# Designing a minibinder for inosine/xanthosine triphosphatase

Target, inosine/xanthosine triphosphatase from Pseudomonadota: MATIVVASKNPVKVGAVEEAFRAMMPEGDLAFVPVEVDSGVPDQPMGDEETRLGAITRAENARFVQTNAQFCVGLEGGIAVVEGQAYTFAWMAILDQAGTLSTSRSLMLPLPSEIMERVQAGVELGHAIDEVFGTTNIKHKGGAFGIFTDNRLTRKSVYVDTLIAALVPFTNPVFGSA

Starting binder: SEAERETIRQALDVQAQLIATQKAGHAEAGGIRDILEYEAVMNLYYPTIRALHAEIRRLWRVLPDLQNQ

Predicted structure:
Amino acid sequence: MATIVVASKNPVKVGAVEEAFRAMMPEGDLAFVPVEVDSGVPDQPMGDEETRLGAITRAENARFVQTNAQFCVGLEGGIAVVEGQAYTFAWMAILDQAGTLSTSRSLMLPLPSEIMERVQAGVELGHAIDEVFGTTNIKHKGGAFGIFTDNRLTRKSVYVDTLIAALVPFTNPVFGSA
Amino acid sequence: SEAERETIRQALDVQAQLIATQKAGHAEAGGIRDILEYEAVMNLYYPTIRALHAEIRRLWRVLPDLQNQ
Repeated sequence: MATIVVASKNPVKVGAVEEAFRAMMPEGDLAFVPVEVDSGVPDQPMGDEETRLGAITRAENARFVQTNAQFCVGLEGGIAVVEGQAYTFAWMAILDQAGTLSTSRSLMLPLPSEIMERVQAGVELGHAIDEVFGTTNIKHKGGAFGIFTDNRLTRKSVYVDTLIAALVPFTNPVFGSA
Repeated sequence: SEAERETIRQALDVQAQLIATQKAGHAEAGGIRDILEYEAVMNLYYPTIRALHAEIRRLWRVLPDLQNQ
């Protein structure tokens, strides 16, 4: 049995990790262990690099908590600005037992100025979306991806695809891993 | 083994340095709401933060016996 530690207790994140690992390791006997760990970054990561480092920190902190895990997975959502346009995305970090790290970034979703004004005033992204759209706890549901695309994309499906990409170095023999 | 315990101690020490560096960066940048201005401050810290992350992973890479226990 291979233990996969998920560095979040958020059901959307845990479910995405389970789906991605089972898709890429269909013959594995997999056990998923959610844990809560520090990200080493603010609750609303600002910028691409901070978001990536948050995901890495979560995976490494999960490794320190459960040192016998075959994989530790960190997921961190964030925001960046490119040429005046704000985007949201998430970074995924997968750390194996040997200390090999793989990271992948999701697609970036444009954010409207109304959301960014609230975020720059100190409101976390999920709360800002809830305020503008009158929703409750959107980050545990489809998130910005779902609400802006009429569920053509969802937070979970975007996370699953990104995690599958991050798993490639561990599952494809051309990378030299077992 | 004594070598494995020393490597774990080193990893914990690097982790402590990482946490301290993260806190220092966020203390300096913490009041900045503009993402580009925030990033300009944090870029003073990111190279050190990245190096400390890489060192933690390097230390884990040399512990195969511990990982198999």

All structures and binding effects here come from computation, not measurement.

## Round 1

Q: Say we engineer Glu28Asp into the binder. Is the prediction a gain, a loss, or no real change in binding?

A: A large loss. Glu28, in the binder's first helix, has no steady target contact, yet shortening it leaves the binder without a reliably modelled pose. The contacts don't explain this, though aspartate's weaker helix preference may matter. The starting design remains the baseline.

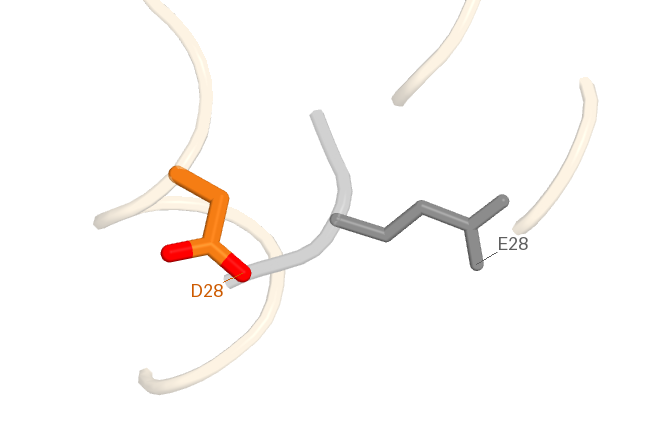
Glu28Asp overlaid on the earlier pose, with the old side chain gray, the new one orange and no target residue (blue in these close-ups) near enough to draw. Throughout, dashed lines are the polar contacts of just the one model drawn; only those that persist from model to model count as bonds in the text.

## Round 2

Q: Which direction does predicted binding move with Ala11Leu?

A: Upward. Position 11, in the first helix, rests against the target's Phe64 before and after. Leucine's branched hydrocarbon probably covers that ring better than alanine's methyl, even though the binder's Leu12 loses touch with it. This becomes the baseline.

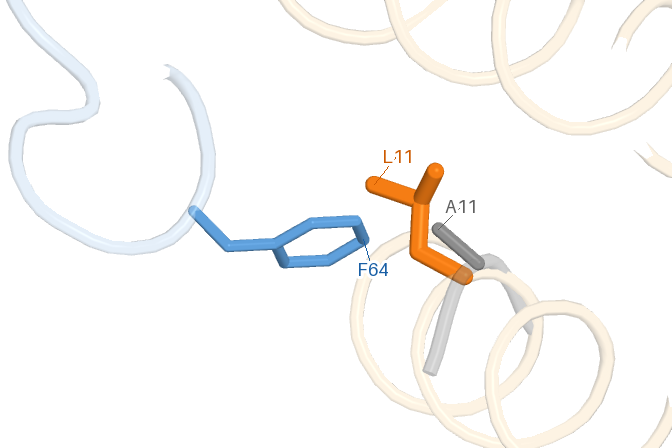
Ala11Leu with the target's Phe64.

## Round 3

Q: Going by the prediction, would I regret ordering Leu11Met/Ile56Lys?

A: Probably; modelled binding gets worse. Met11 still meets the target's Phe64. In the second helix, Ile56 only grazes the target's Glu60 and Phe64, whereas lysine packs against both and forms a salt bridge with Glu60. However, the binder's Gln22 loses its hydrogen bond to the target's Thr57. Neither replacement can be blamed alone, and neither is kept.

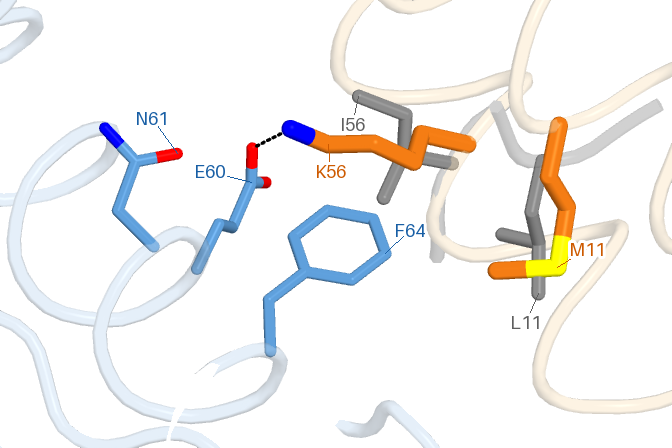
Leu11Met/Ile56Lys with the target's Glu60, Asn61 and Phe64.

## Round 4

Q: Is Tyr38Lys a predicted upgrade over the baseline for binding?

A: No, it's a downgrade. Tyr38, in the second helix, lies against the target's Met46 and Glu50 and hydrogen-bonds to the latter. Lysine merely brushes Met46 and forms no salt bridge with Glu50, suggesting that a broad ring serves this spot better than a flexible, charged chain. Tyr38 stays.

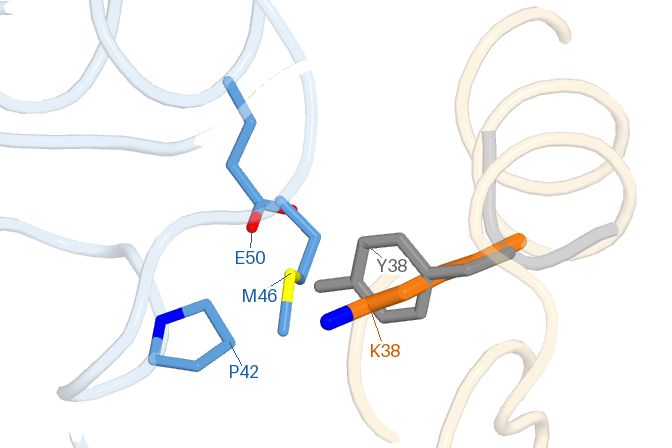
Tyr38Lys with the target's Pro42, Met46 and Glu50.

## Round 5

Q: Suppose we introduce Tyr46Lys. Should we expect a gain, a loss, or no real change in binding?

A: A large predicted loss. Tyr46, in the second helix, spans the target's Glu49, Glu50 and Leu53. Lysine keeps only Glu49, without a salt bridge, and the binder's Arg33 and Glu39 lose contacts too. Lysine may unsettle the surrounding fit, though the contacts leave the cause uncertain. The baseline holds.

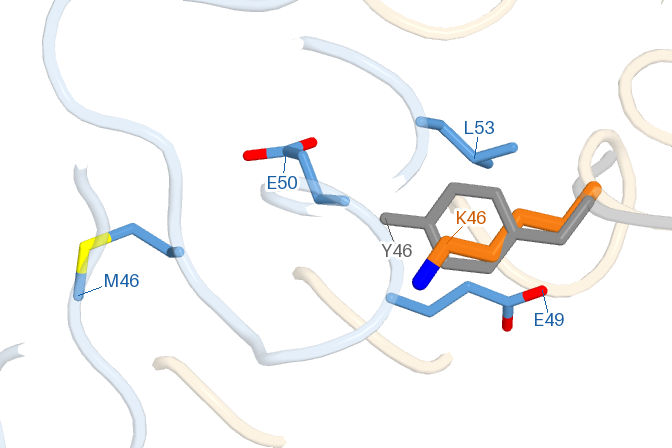
Tyr46Lys with the target's Met46, Glu49, Glu50 and Leu53.

## Round 6

Q: Which way does Gln22Asn/Arg33Asn move modelled binding?

A: Nowhere; it stays about flat. In the first helix, Gln22 touches the target's Gly40 and hydrogen-bonds to its Thr57, while the shorter asparagine hardly reaches Gly40 and loses the bond. In the binder's loop, Asn33 keeps arginine's contact with the target's Gln120 but not Ala121. These lost contacts seem dispensable here. The baseline is unchanged.

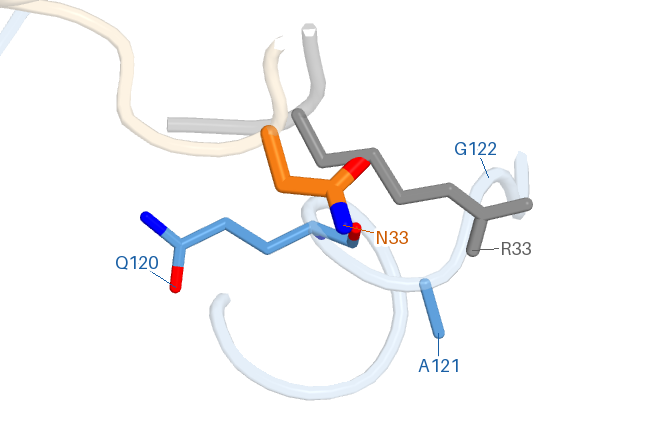
Arg33Asn with the target's Gln120, Ala121 and Gly122.

## Round 7

Q: Is Leu18Phe/Tyr46His an order I'd expect to regret?

A: Probably; predicted binding gets far worse. In the first helix, Leu18 only skims the target's Glu60, while phenylalanine reaches its Leu53 and Thr57. His46 retains only Glu49 among tyrosine's partners. The binder's His53 also loses the target's Thr57, and its Arg57 loses the salt bridge to Glu60. The new phenylalanine may crowd this region, but its effect isn't isolated. Both replacements are dropped.

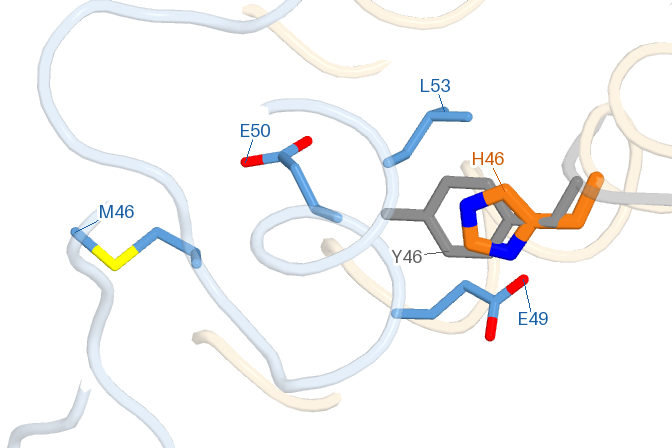
Tyr46His with the target's Met46, Glu49, Glu50 and Leu53.

## Round 8

Q: Does Leu11Val upgrade the baseline's predicted binding?

A: No, it's a sideways move. Valine packs against the target's Phe64 as leucine does, so a smaller branched hydrophobic side chain appears sufficient. Leu11 stays.

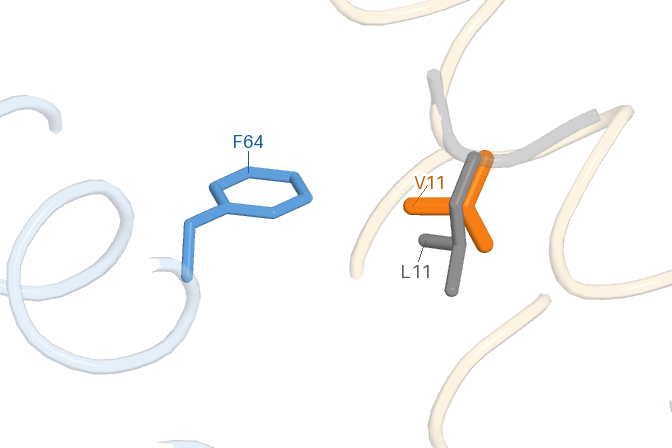
Leu11Val with the target's Phe64.

## Round 9

Q: Say we build in Leu11Arg/Gln22Asn. Is a gain, a loss, or no real change in binding predicted?

A: A large loss. Arg11 makes no lasting target contact, and the binder's Gln15 and Trp60 also let go of the target's Phe64. Asn22 again loses the bond to the target's Thr57. Since Gln22Asn was tolerated in round 6, suspicion falls on placing a charge at this hydrophobic patch, although the pairing could matter. The baseline stands.

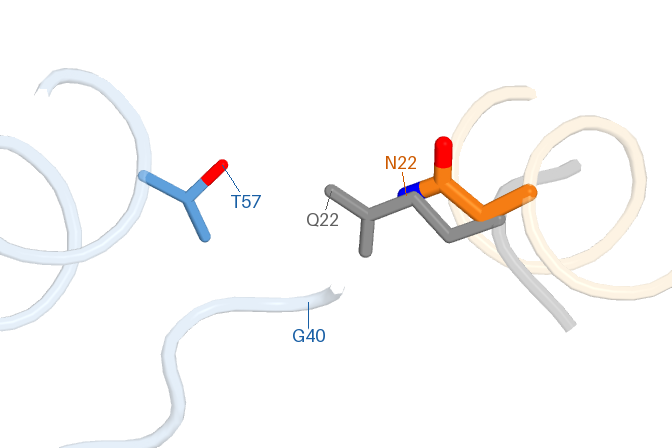
Gln22Asn with the target's Gly40 and Thr57.

## Round 10

Q: Where does computed binding go with Ile35Gly/Tyr46Gln?

A: Sharply downward. Ile35, in the second helix, sits against the target's hydrophobic Met46 and Val81; glycine loses both and may also loosen the helix. Gln46 keeps the target's Glu49 and Leu53 but not Glu50, and the binder's His26 loses its hydrogen bond to Glu50. Either replacement could contribute, and neither carries forward.

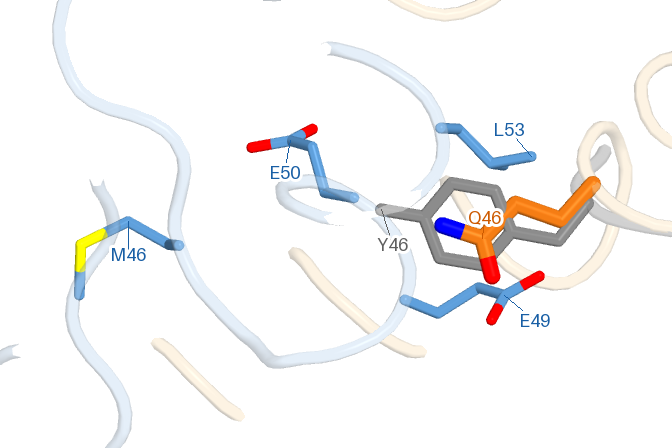
Tyr46Gln with the target's Met46, Glu49, Glu50 and Leu53.

## Round 11

Q: Would the prediction make me regret ordering Tyr38Phe/Trp60Phe?

A: No, modelled binding improves. Phe38 keeps its packing on the target's Met46 and Glu50 but cannot hydrogen-bond; the binder's Tyr46 now bonds to Glu50. In the second helix, Phe60 keeps tryptophan's contacts with the target's Arg63 and Phe64, trading Thr67 for Glu60 and Leu95. The smaller ring may seat better, but the gain belongs to the pair. Both enter the baseline.

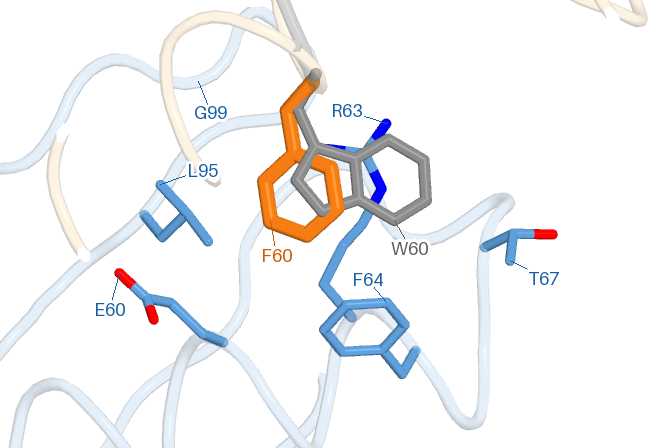
Trp60Phe with the target's Glu60, Arg63, Phe64, Thr67, Leu95 and Gly99.

## Round 12

Q: Is Arg33Tyr/Asp65Thr expected to be a binding upgrade over the baseline?

A: No, it's a sideways move. Arg33 now touches the target's Gly122, and tyrosine adds Gln120. Position 65, late in the second helix, has no steady target contact either way. The binder's loop seems permissive at position 33, and the baseline stays.

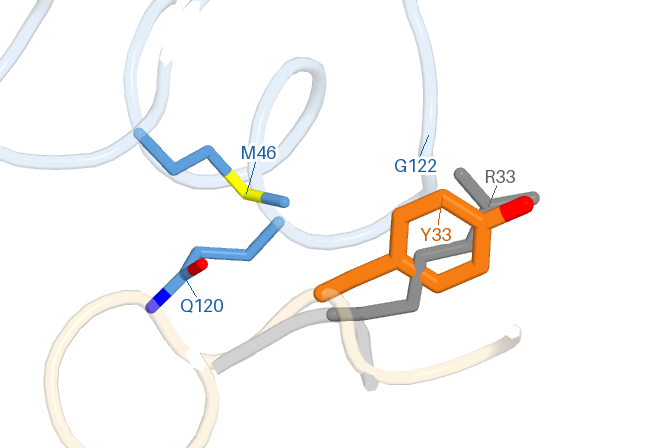
Arg33Tyr with the target's Met46, Gln120 and Gly122.

## Round 13

Q: Suppose we make Gln15Arg/Pro64Phe. Gain, loss, or no real change in predicted binding?

A: Gain. In the first helix, Arg15 preserves glutamine's packing on the target's Phe64 and adds a hydrogen bond to its Asn61. Late in the second helix, Pro64 has no steady contact, whereas phenylalanine reaches the target's loop at Gln97 and Ala98. Removing proline may also steady the helix. Either replacement could be responsible, and both join the baseline.

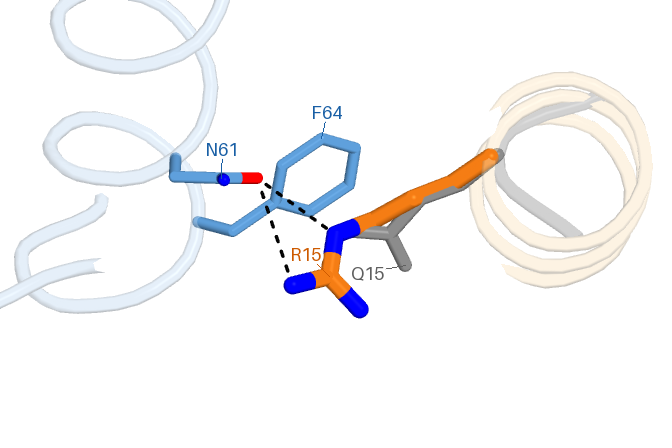
Gln15Arg with the target's Asn61 and Phe64.

## Round 14

Q: In which direction does His26Tyr/Arg61Ile shift predicted binding?

A: Downward. In the first helix, Tyr26 keeps histidine's contacts with the target's Val41, Pro42 and Glu50, hydrogen bond included. In the second, Ile61 touches the target's Gly99 where arginine touched Ala98. Meanwhile, the binder's Phe38 loses the target's Met46 and Glu50, and its Ile35 loses Ile79. The bulkier tyrosine may displace these neighbors, though it isn't tested alone. The baseline holds.

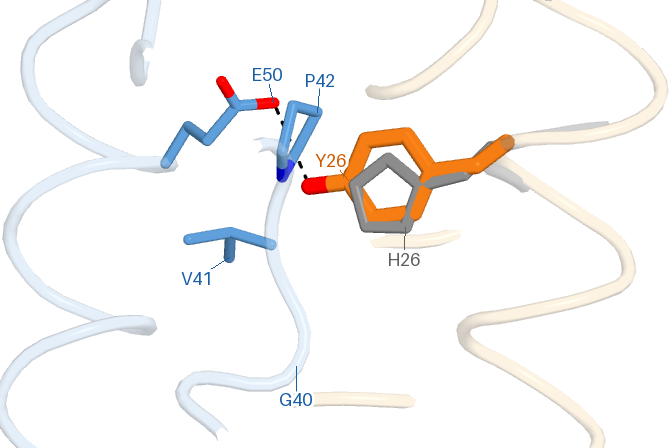
His26Tyr with the target's Gly40, Val41, Pro42 and Glu50.

## Round 15

Q: Binding-wise, should I expect to regret ordering Leu12Val/Tyr46Asn?

A: Not really; predicted binding is about unchanged. In the first helix, Val12 gives up leucine's faint contact with the target's Phe64. Asn46 keeps the target's Glu49 but loses Leu53 and all of tyrosine's packing and hydrogen bonding with Glu50. The contacts don't explain why this is tolerated when Lys46, similarly reduced, was not; the baseline has changed since then, which may matter. Neither replacement is kept.

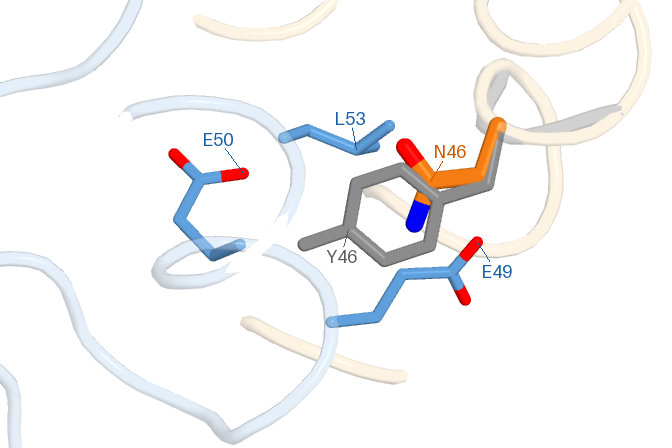
Tyr46Asn with the target's Glu49, Glu50 and Leu53.

## What the predictions favor

The best design comes from round 13 and carries Ala11Leu/Gln15Arg/Tyr38Phe/Trp60Phe/Pro64Phe. Its interface is confidently modelled, and its predicted binding is far better than the starting design's.

Final binder: SEAERETIRQLLDVRAQLIATQKAGHAEAGGIRDILEFEAVMNLYYPTIRALHAEIRRLFRVLFDLQNQ

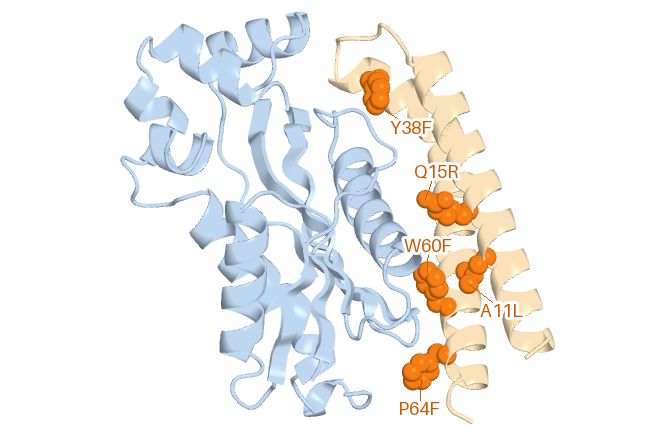
The final complex, with the target pale blue, the binder pale orange and side chains that differ from the start as orange spheres.

Around the target's Phe64, the predictions favor a branched hydrophobic residue at binder position 11, supported by Ile56. Phe60 (introduced with Phe38) and Arg15 (introduced with the binder's own Phe64) add to this end of the interface.

In the middle, the binder's His53 hydrogen-bonds to the target's Thr57 and Glu60, while its Arg57 and Arg50 form salt bridges with Glu60 and Glu49, respectively. These positions are never varied, so their importance is inferred.

Near the target's Met46 and Glu50, the predictions favor hydrophobic Ile35, an aromatic ring at binder position 38, and keeping His26. Tyrosine is the safest choice at binder position 46, although asparagine is tolerated in one pairing. Positions 22 and 33 appear more forgiving.

The predictions argue against lysine at binder positions 38 or 46, aspartate at 28 and, less directly, arginine at 11 and glycine at 35. They give no reason to place lysines near this target's glutamates simply to match charge.